# Editing a minibinder against a Globicatella AIG2-like protein

The target was a gamma-glutamylcyclotransferase AIG2-like domain-containing protein from Globicatella, possibly just one domain of it.

Target sequence: MSKIYLAYGSNMCVEQMAHRCPEAKLLEVTVLPGFRLAFTGAPNRSYATIQKDDTRQVPVLLWEISQSDEASLDRYEDYPNFYEKAEIELNGQVVMYYYMVEQYGLGLPSDEYYNIIAAAYDKFDFDKTILETALKESQNVIKS

Starting 86-residue minibinder: MLSEERRERLSRLALRVLRRYKRRHPDFDIDFLKSMTIEEFDEFIENLVLYANYNGMFDDDDVDDEEFDKNFRRFLKIMLRPYPPQ

The predicted pose of the binder on its target:
């Protein structure tokens, strides 16, 4: 039984996703309204998550994934210990996404991790200000 | 890379946090620090000190032992991950 997985982070890299989820198929390039992108974690080792915010949106990919693909993703996300799962309706479809379970503070991603996401924004012609805002919000917290 | 002086200062602060946890959890093994490269060690202690300061973990009056342990385990969970997540 397949699911639709909503990706907003480094799994928007097609090559990485093909390695992690060999049966995945890219279904749609779209946006998730009502959420904001954030980098949370340790001050200098943070990762992407999404948080509810009715004023913003997050560019996303929708992947069709198999049960074995989902099992593989659960290992990479360390589900349910580091990321949890949620389901939401988007464009008439039920989609699943991972979100960080702990309320870590805003922090900086590594350059390597950030650049994987930035390359996906370039590839899919996403609004780069969304990604740049998430980074800036972390920079403002760490610098103060 | 941290300067030697800064590494020494941050190491002392990081050790205060680690020993507070170790005293109440004698089975906790800190030997994982010995296998780190200097770059990994510098990243770990810098993050731990900043995180501990942000979460009041240097002052017994700010957080009790239960809240301290929760914050410390949360910190380890992110720093000791084998793979980047999504």
């Amino acid at each position: 039984m397949s699911k639709i997985y909503l990706a907003y982070g480094s799994n928007m890299c097609v090559e990485q996703m093909a390695h992690r989820c060999p049966e995945a198929k890219l279904l749609e390039v779209t946006v998730l309204p009502g959420f904001r992108l954030a980098f949370t974690g340790a001050p200098n080792r943070s990762y992407a998550t999404i948080q509810k915010d009715d004023t913003r949106q997050v560019p996303v990919l929708l992947w069709e994934i198999s049960q074995s693909d989902e099992a593989s993703l659960d290992r990479y996300e360390d589900y349910p210990n580091f990321y949890e799962k949620a389901e939401i309706e988007l464009n008439g479809q039920v989609v699943m996404y991972y979100y960080m379970v702990e309320q870590y503070g805003l922090g900086l991603p590594s350059d390597e991790y950030y650049n994987i996401i930035a390359a996906a924004y370039d590839k899919f012609d996403f609004d780069k200000t969304i990604l740049e805002t998430a980074l800036k919000e972390s920079q403002n917290v760490i610098k103060s | 890379m941290l300067s030697e002086e800064r590494r020494e200062r941050l190491s002392r602060l990081a050790l205060r946090v680690l020993r507070r946890y170790k005293r109440r959890h004698p089975d906790f093994d800190i030997d994982f620090l010995k296998s780190m490269t200097i770059e990994e060690f510098d990243e770990f202690i810098e993050n731990l000190v900043l995180y501990a300061n942000y979460n009041g973990m240097f002052d017994d009056d700010d957080v009790d032992d239960e809240e301290f342990d929760k914050n410390f385990r949360r910190f380890l969970k992110i720093m000791l991950r084998p793979y980047p997540p999504q």

Nothing was measured in a lab: the structures and the effect of every edit were computed.

The binder sat on the target through two helices and a tail. Helix 3 lay along the target's Ala42–Arg45 loop, helix 4 reached its Tyr47, Phe82 and Tyr104, and the tail ended beside its Tyr8 and Glu77. All edits below were made to the binder.

Step 1. The edits were leucine 50 to isoleucine, lysine 77 to arginine, isoleucine 78 to arginine and arginine 81 to phenylalanine. Leu50 had touched target Pro43, Lys77 was peripheral, Ile78 sat among target aromatic rings, and Arg81 paired with target Asp78. Predicted binding fell sharply, leaving no reliable pose. Burying a charge at position 78 is one plausible cause.

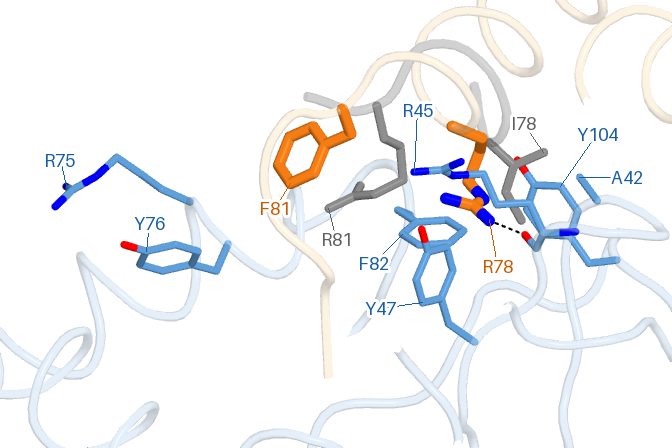
Isoleucine 78 to arginine and arginine 81 to phenylalanine (old side chains gray, new orange), near target Tyr47, Phe82 and Tyr104 (blue). Only one of the repeated predictions is pictured each time, with dashes for its possible hydrogen bonds; the text follows the consensus of the predictions, so the two can differ.

Step 2. Glutamate 43 to isoleucine and methionine 79 to phenylalanine changed two partners of target Arg45, one a salt bridge and one a packing contact. The modelled interaction became much weaker, and the binder could not be placed with confidence. Arg45 may need a polar partner, a flexible neighbour, or both.

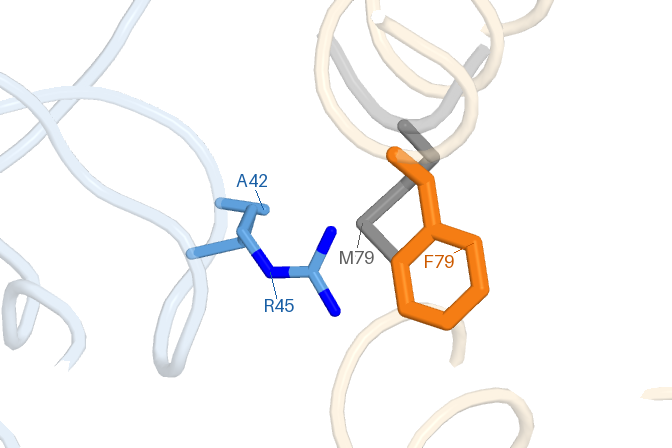
Methionine 79 to phenylalanine, beside target Ala42 and Arg45.

Step 3. Glutamate 43 to aspartate shortened the partner of target Arg45, while asparagine 47 to leucine replaced a residue hydrogen-bonded to the target's Asn44 backbone. Predicted binding was greatly reduced, with no dependable pose. Leucine's side chain cannot make that bond, which may have contributed.

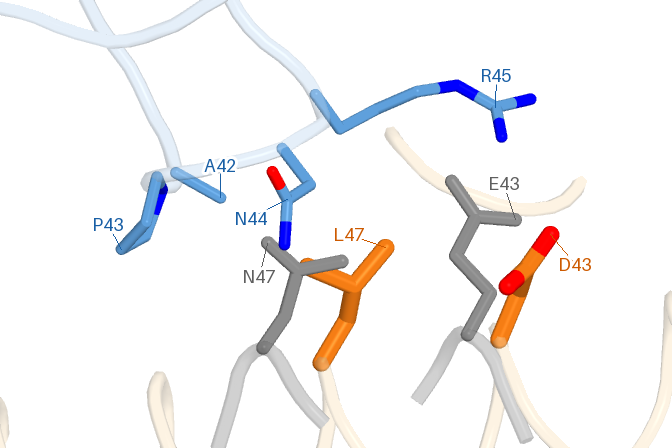
Asparagine 47 to leucine and glutamate 43 to aspartate, along target Ala42–Arg45.

Step 4. Leucine 50 to phenylalanine came with arginine 81 to lysine. Leu50 had rested on target Pro43, and Arg81 had contacted target Tyr76, Asp78 and Phe82. The modelled interaction got weaker. These contacts survived except for the Asp78 salt bridge, so that loss or the extra bulk at position 50 could be responsible.

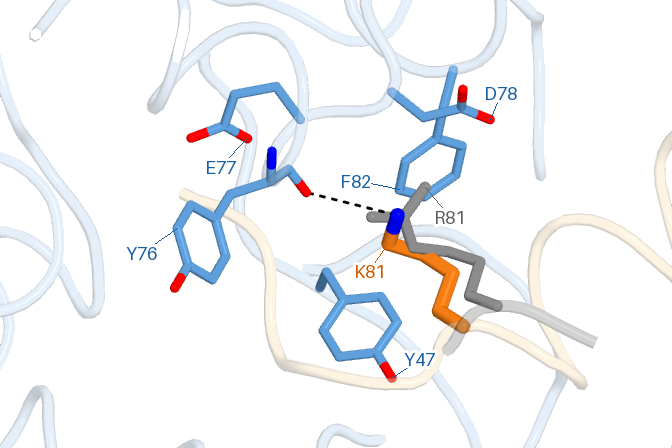
Arginine 81 to lysine, near target Tyr76, Asp78 and Phe82.

Step 5. Arginine 74 to leucine replaced a salt-bridge partner of target Glu102, and proline 85 to isoleucine changed a residue lying against target Tyr47, Phe82 and Tyr83. Predicted binding was essentially unchanged, and the starting design stayed. Ile85 met the same rings and Leu74 leaned on target Glu102 and Tyr104, perhaps offsetting lost polar contacts.

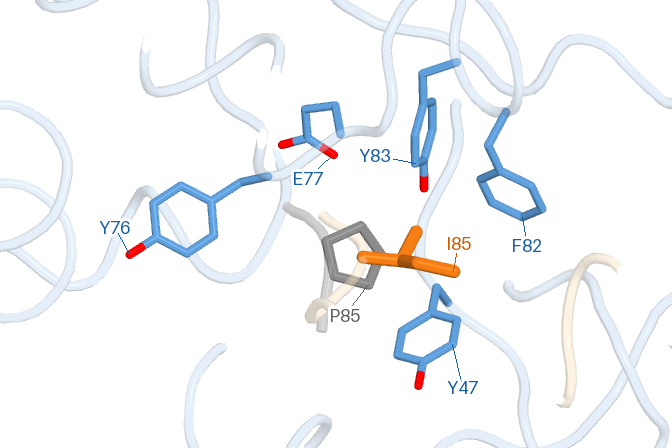
Proline 85 to isoleucine, against target Tyr47, Phe82 and Tyr83.

Step 6. Arginine 74 to glycine and methionine 79 to arginine altered the neighbours of target Glu102 and Arg45, respectively. The modelled interaction weakened severely, and no trustworthy pose emerged. Glycine may have loosened helix 4, or the new arginine may have repelled target Arg45.

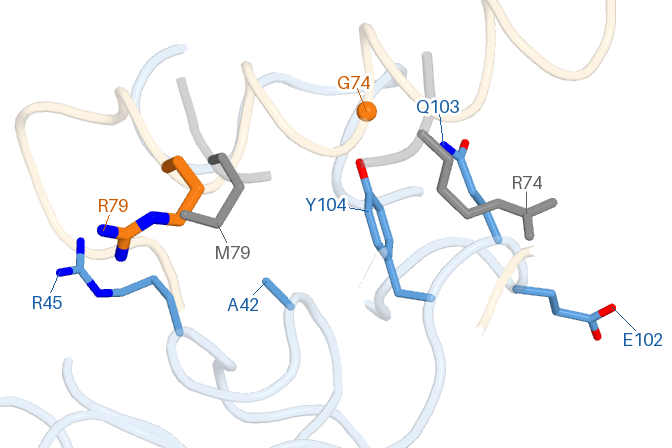
Arginine 74 to glycine and methionine 79 to arginine, near target Arg45, Glu102 and Tyr104.

Step 7. The tail received tyrosine 83 to glycine and glutamine 86 to isoleucine. The tyrosine had touched target Tyr76, and the glutamine had hydrogen-bonded to target Tyr5 and Tyr8. Predicted binding improved, making this the best design so far. Gly83 made no lasting contact, while Ile86 packed against target Glu77 and Tyr83 and bonded to target Ser10 through its backbone. A more flexible tail may have settled better, though neither edit was tested alone.

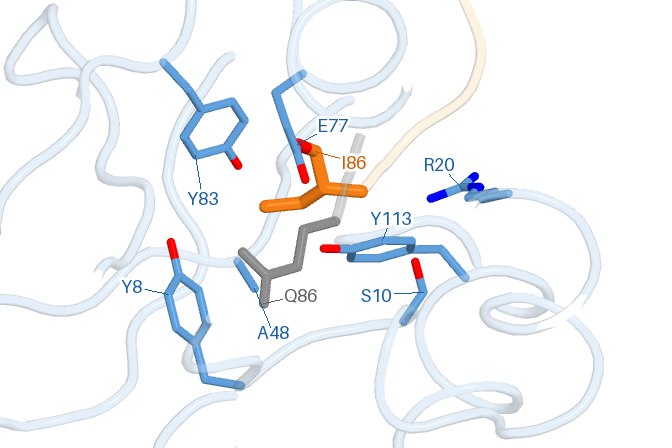
Glutamine 86 to isoleucine, among target Ser10, Glu77 and Tyr83.

Step 8. Next came tyrosine 54 to arginine and arginine 74 to methionine. Tyr54 had only grazed target Val141, whereas Arg74 paired with target Glu102. The modelled interaction got stronger, and both edits were kept. Arg54 hydrogen-bonded to the target backbone at Tyr104 and Leu106, and Met74 preserved the packing against target Glu102 and Tyr104. Position 74 apparently needed no charge, but the source of the gain was unclear.

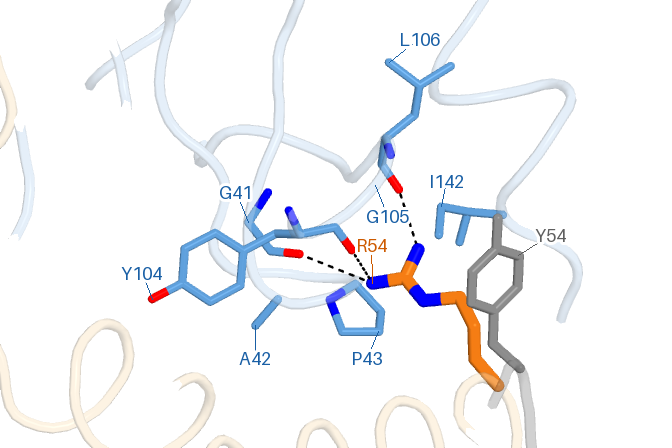
Tyrosine 54 to arginine, near target Tyr104 and Leu106.

Step 9. This step combined asparagine 53 to glutamate, valine 63 to isoleucine, isoleucine 78 to valine and isoleucine 86 to glutamine. The first two sites had no persistent contacts, Ile78 occupied the target's aromatic patch, and Ile86 lay against target Glu77 and Tyr83. Predicted binding improved, and all four were carried forward. Val78 stayed on the patch, and Gln86 hydrogen-bonded to target Tyr5 and Tyr8. Either could have helped, as could indirect effects from the other two.

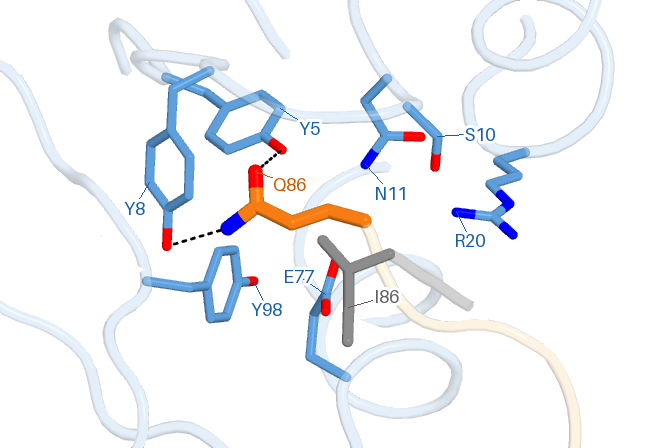
Isoleucine 86 to glutamine, near target Tyr5, Tyr8 and Asn11.

Step 10. Lysine 77 to tyrosine and glutamine 86 to isoleucine followed. Lys77 by now formed a salt bridge with target Glu102, and Gln86 bonded to target Tyr5 and Tyr8. Predicted binding dropped far below the best design so far. Tyr77 hardly reached the target, and Ile86 packed without side-chain hydrogen bonds. Since Ile86 had been accommodated in step 7, the lost salt bridge is a reasonable suspect.

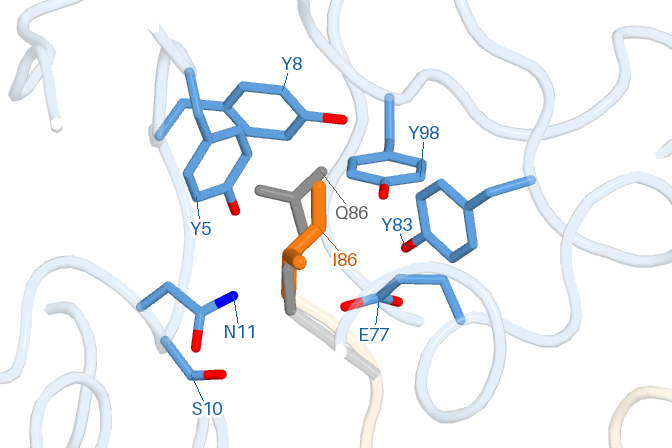
Glutamine 86 to isoleucine, near target Tyr8, Glu77 and Tyr98.

Step 11. Glutamate 43 to aspartate and arginine 54 to glutamate changed the partners of target Arg45 and the target's Leu106 backbone. The modelled interaction held about level, and neither edit was adopted. Asp43 kept the salt bridge, while Glu54 only brushed the surface. This suggests that Arg54's bond was dispensable, and that Leu47 was the larger problem in step 3.

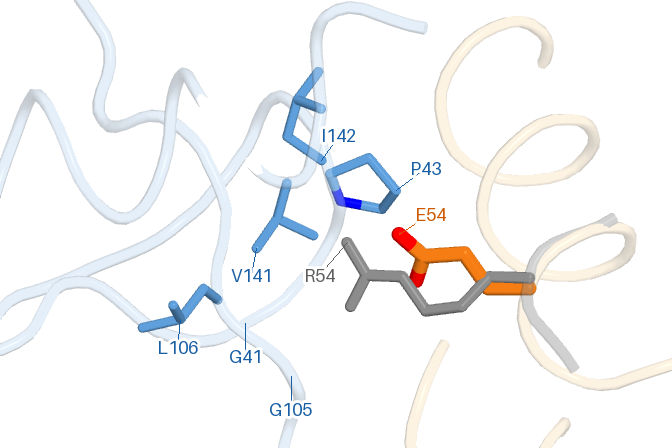
Arginine 54 to glutamate, near target Pro43, Leu106 and Val141.

Step 12. The edits were glutamate 43 to aspartate, valine 78 to isoleucine, methionine 79 to glutamate and arginine 81 to histidine. Glu43 and Met79 had engaged target Arg45, while Val78 and Arg81 touched target Tyr47 and Phe82. Predicted binding was much reduced, and the pose became uncertain. Asp43 and Ile78 had been tolerated before, which points toward Glu79 or His81.

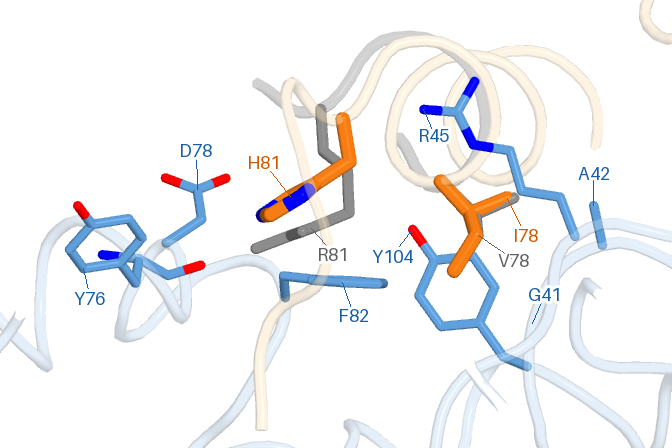
Valine 78 to isoleucine and arginine 81 to histidine, near target Tyr76, Phe82 and Tyr104.

Step 13. Tyrosine 51 to arginine replaced a ring resting on target Pro43, and phenylalanine 75 to glutamate replaced one skimming target Ala42. The modelled interaction got far weaker, with no credible placement. Swapping rings for charges may have disrupted the proline contact or the binder's own packing.

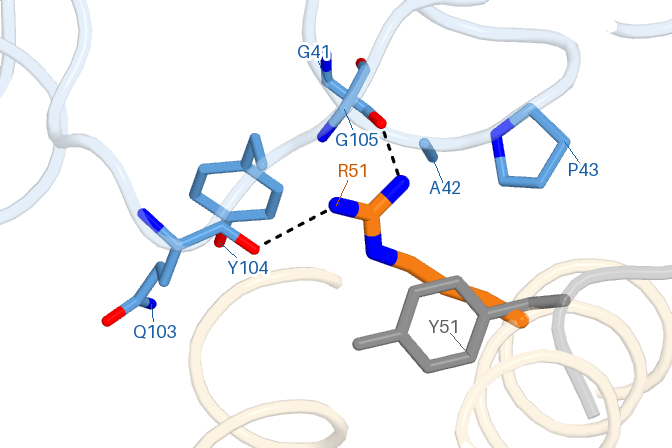
Tyrosine 51 to arginine, near target Pro43 and Tyr104.

Step 14. Glutamate 43 to histidine, leucine 50 to arginine, arginine 81 to valine and glutamine 86 to glycine came together. The old residues' target partners included Arg45, Pro43, Phe82 and Tyr8, respectively. Predicted binding fell steeply. With no reliable structure and so much of the interface altered, no single edit could be blamed.

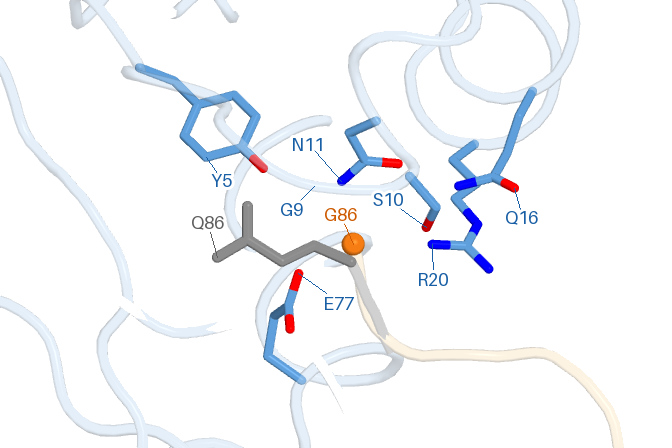
Glutamine 86 to glycine, near target Tyr5, Asn11 and Glu77.

Step 15. This step made the edits glutamate 43 to glutamine, arginine 81 to phenylalanine, proline 84 to glutamine and glutamine 86 to tryptophan. The originals had contacted target Arg45, Phe82, Arg20 and Tyr8, among others. Predicted binding barely moved, and the edits were dropped. Gln43 hydrogen-bonded to target Arg45, Phe81 nestled against target Tyr47, Phe82 and Tyr83, and Trp86 shifted to target Glu15, Gln16 and His19. New packing may have balanced the lost polar contacts.

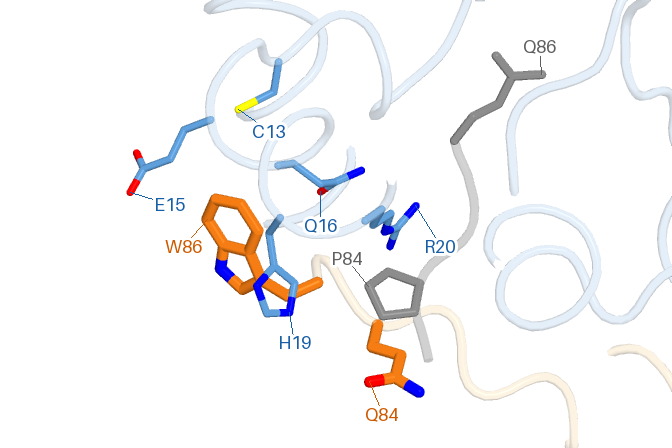
Glutamine 86 to tryptophan and proline 84 to glutamine, near target Glu15, His19 and Arg20, with the old binder laid onto the new pose.

Step 16. Arginine 54 to leucine was paired with proline 84 to lysine. Arg54 had bonded to target Leu106, and Pro84's backbone to target Arg20. The modelled interaction was about as strong as before, so the best design so far stood. Both new residues made only glancing contact, suggesting that neither bond was essential.

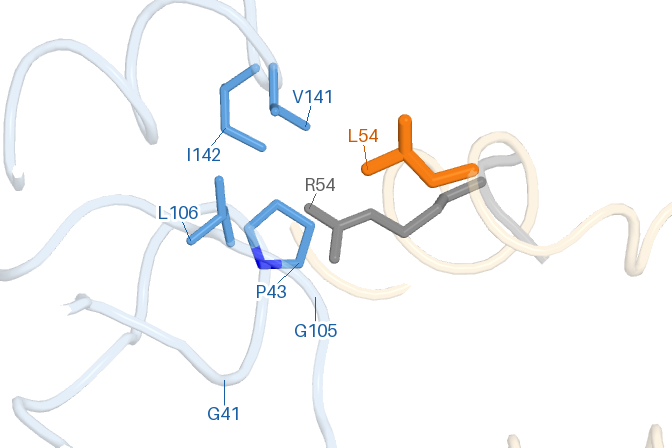
Arginine 54 to leucine, near target Pro43, Leu106 and Ile142.

Step 17. Glutamate 46 to serine changed a residue at the edge of target Asn44, and lysine 77 to glutamate reversed the charge facing target Glu102. Predicted binding was reduced. Ser46 made no stable contact, while Glu77 lost the salt bridge and sat near target Asp78, where repulsion probably contributed.

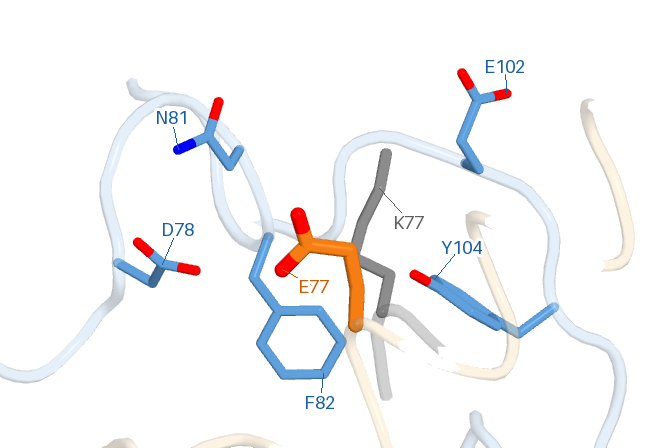
Lysine 77 to glutamate, near target Asp78 and Glu102.

The best design overall came from step 9, with a confidently modelled interface and predicted binding far above the start. It carried Glu53, Arg54, Ile63, Met74, Val78 and Gly83.

Final sequence: MLSEERRERLSRLALRVLRRYKRRHPDFDIDFLKSMTIEEFDEFIENLVLYAERNGMFDDDDIDDEEFDKNFRMFLKVMLRPGPPQ

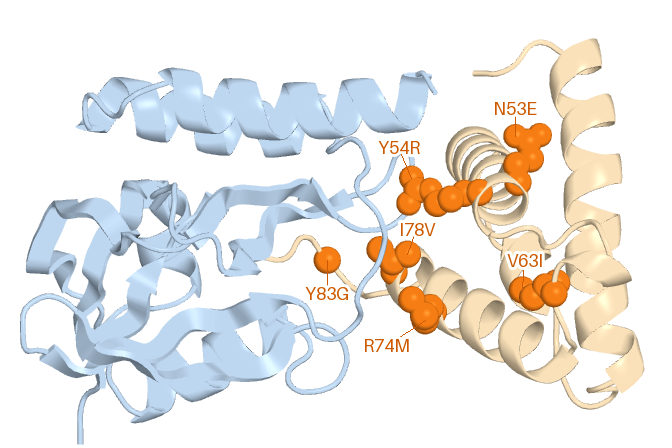
The whole final complex, with the target pale blue, the binder pale orange and side chains that differ from the start as orange spheres.

Along the target's Ala42–Arg45 loop, the predictions favored an acid or amide at binder position 43, a hydrogen-bonding Asn47, and nonpolar packing from Leu50, Tyr51 and Met79. The target's aromatic patch suited a small branched hydrophobe at binder position 78, with arginine or possibly phenylalanine at 81. Near target Glu102, binder Met74 and a positive Lys77 fared well, as did a tail with Gly83 and a polar Gln86. Binder positions 54 and 84 were more forgiving.

Because edits always came in groups, the cautions are inferences. The predictions argued against charges at binder positions 50, 51, 75, 78 and 79, leucine at 47, and giving up the positive charge at 77.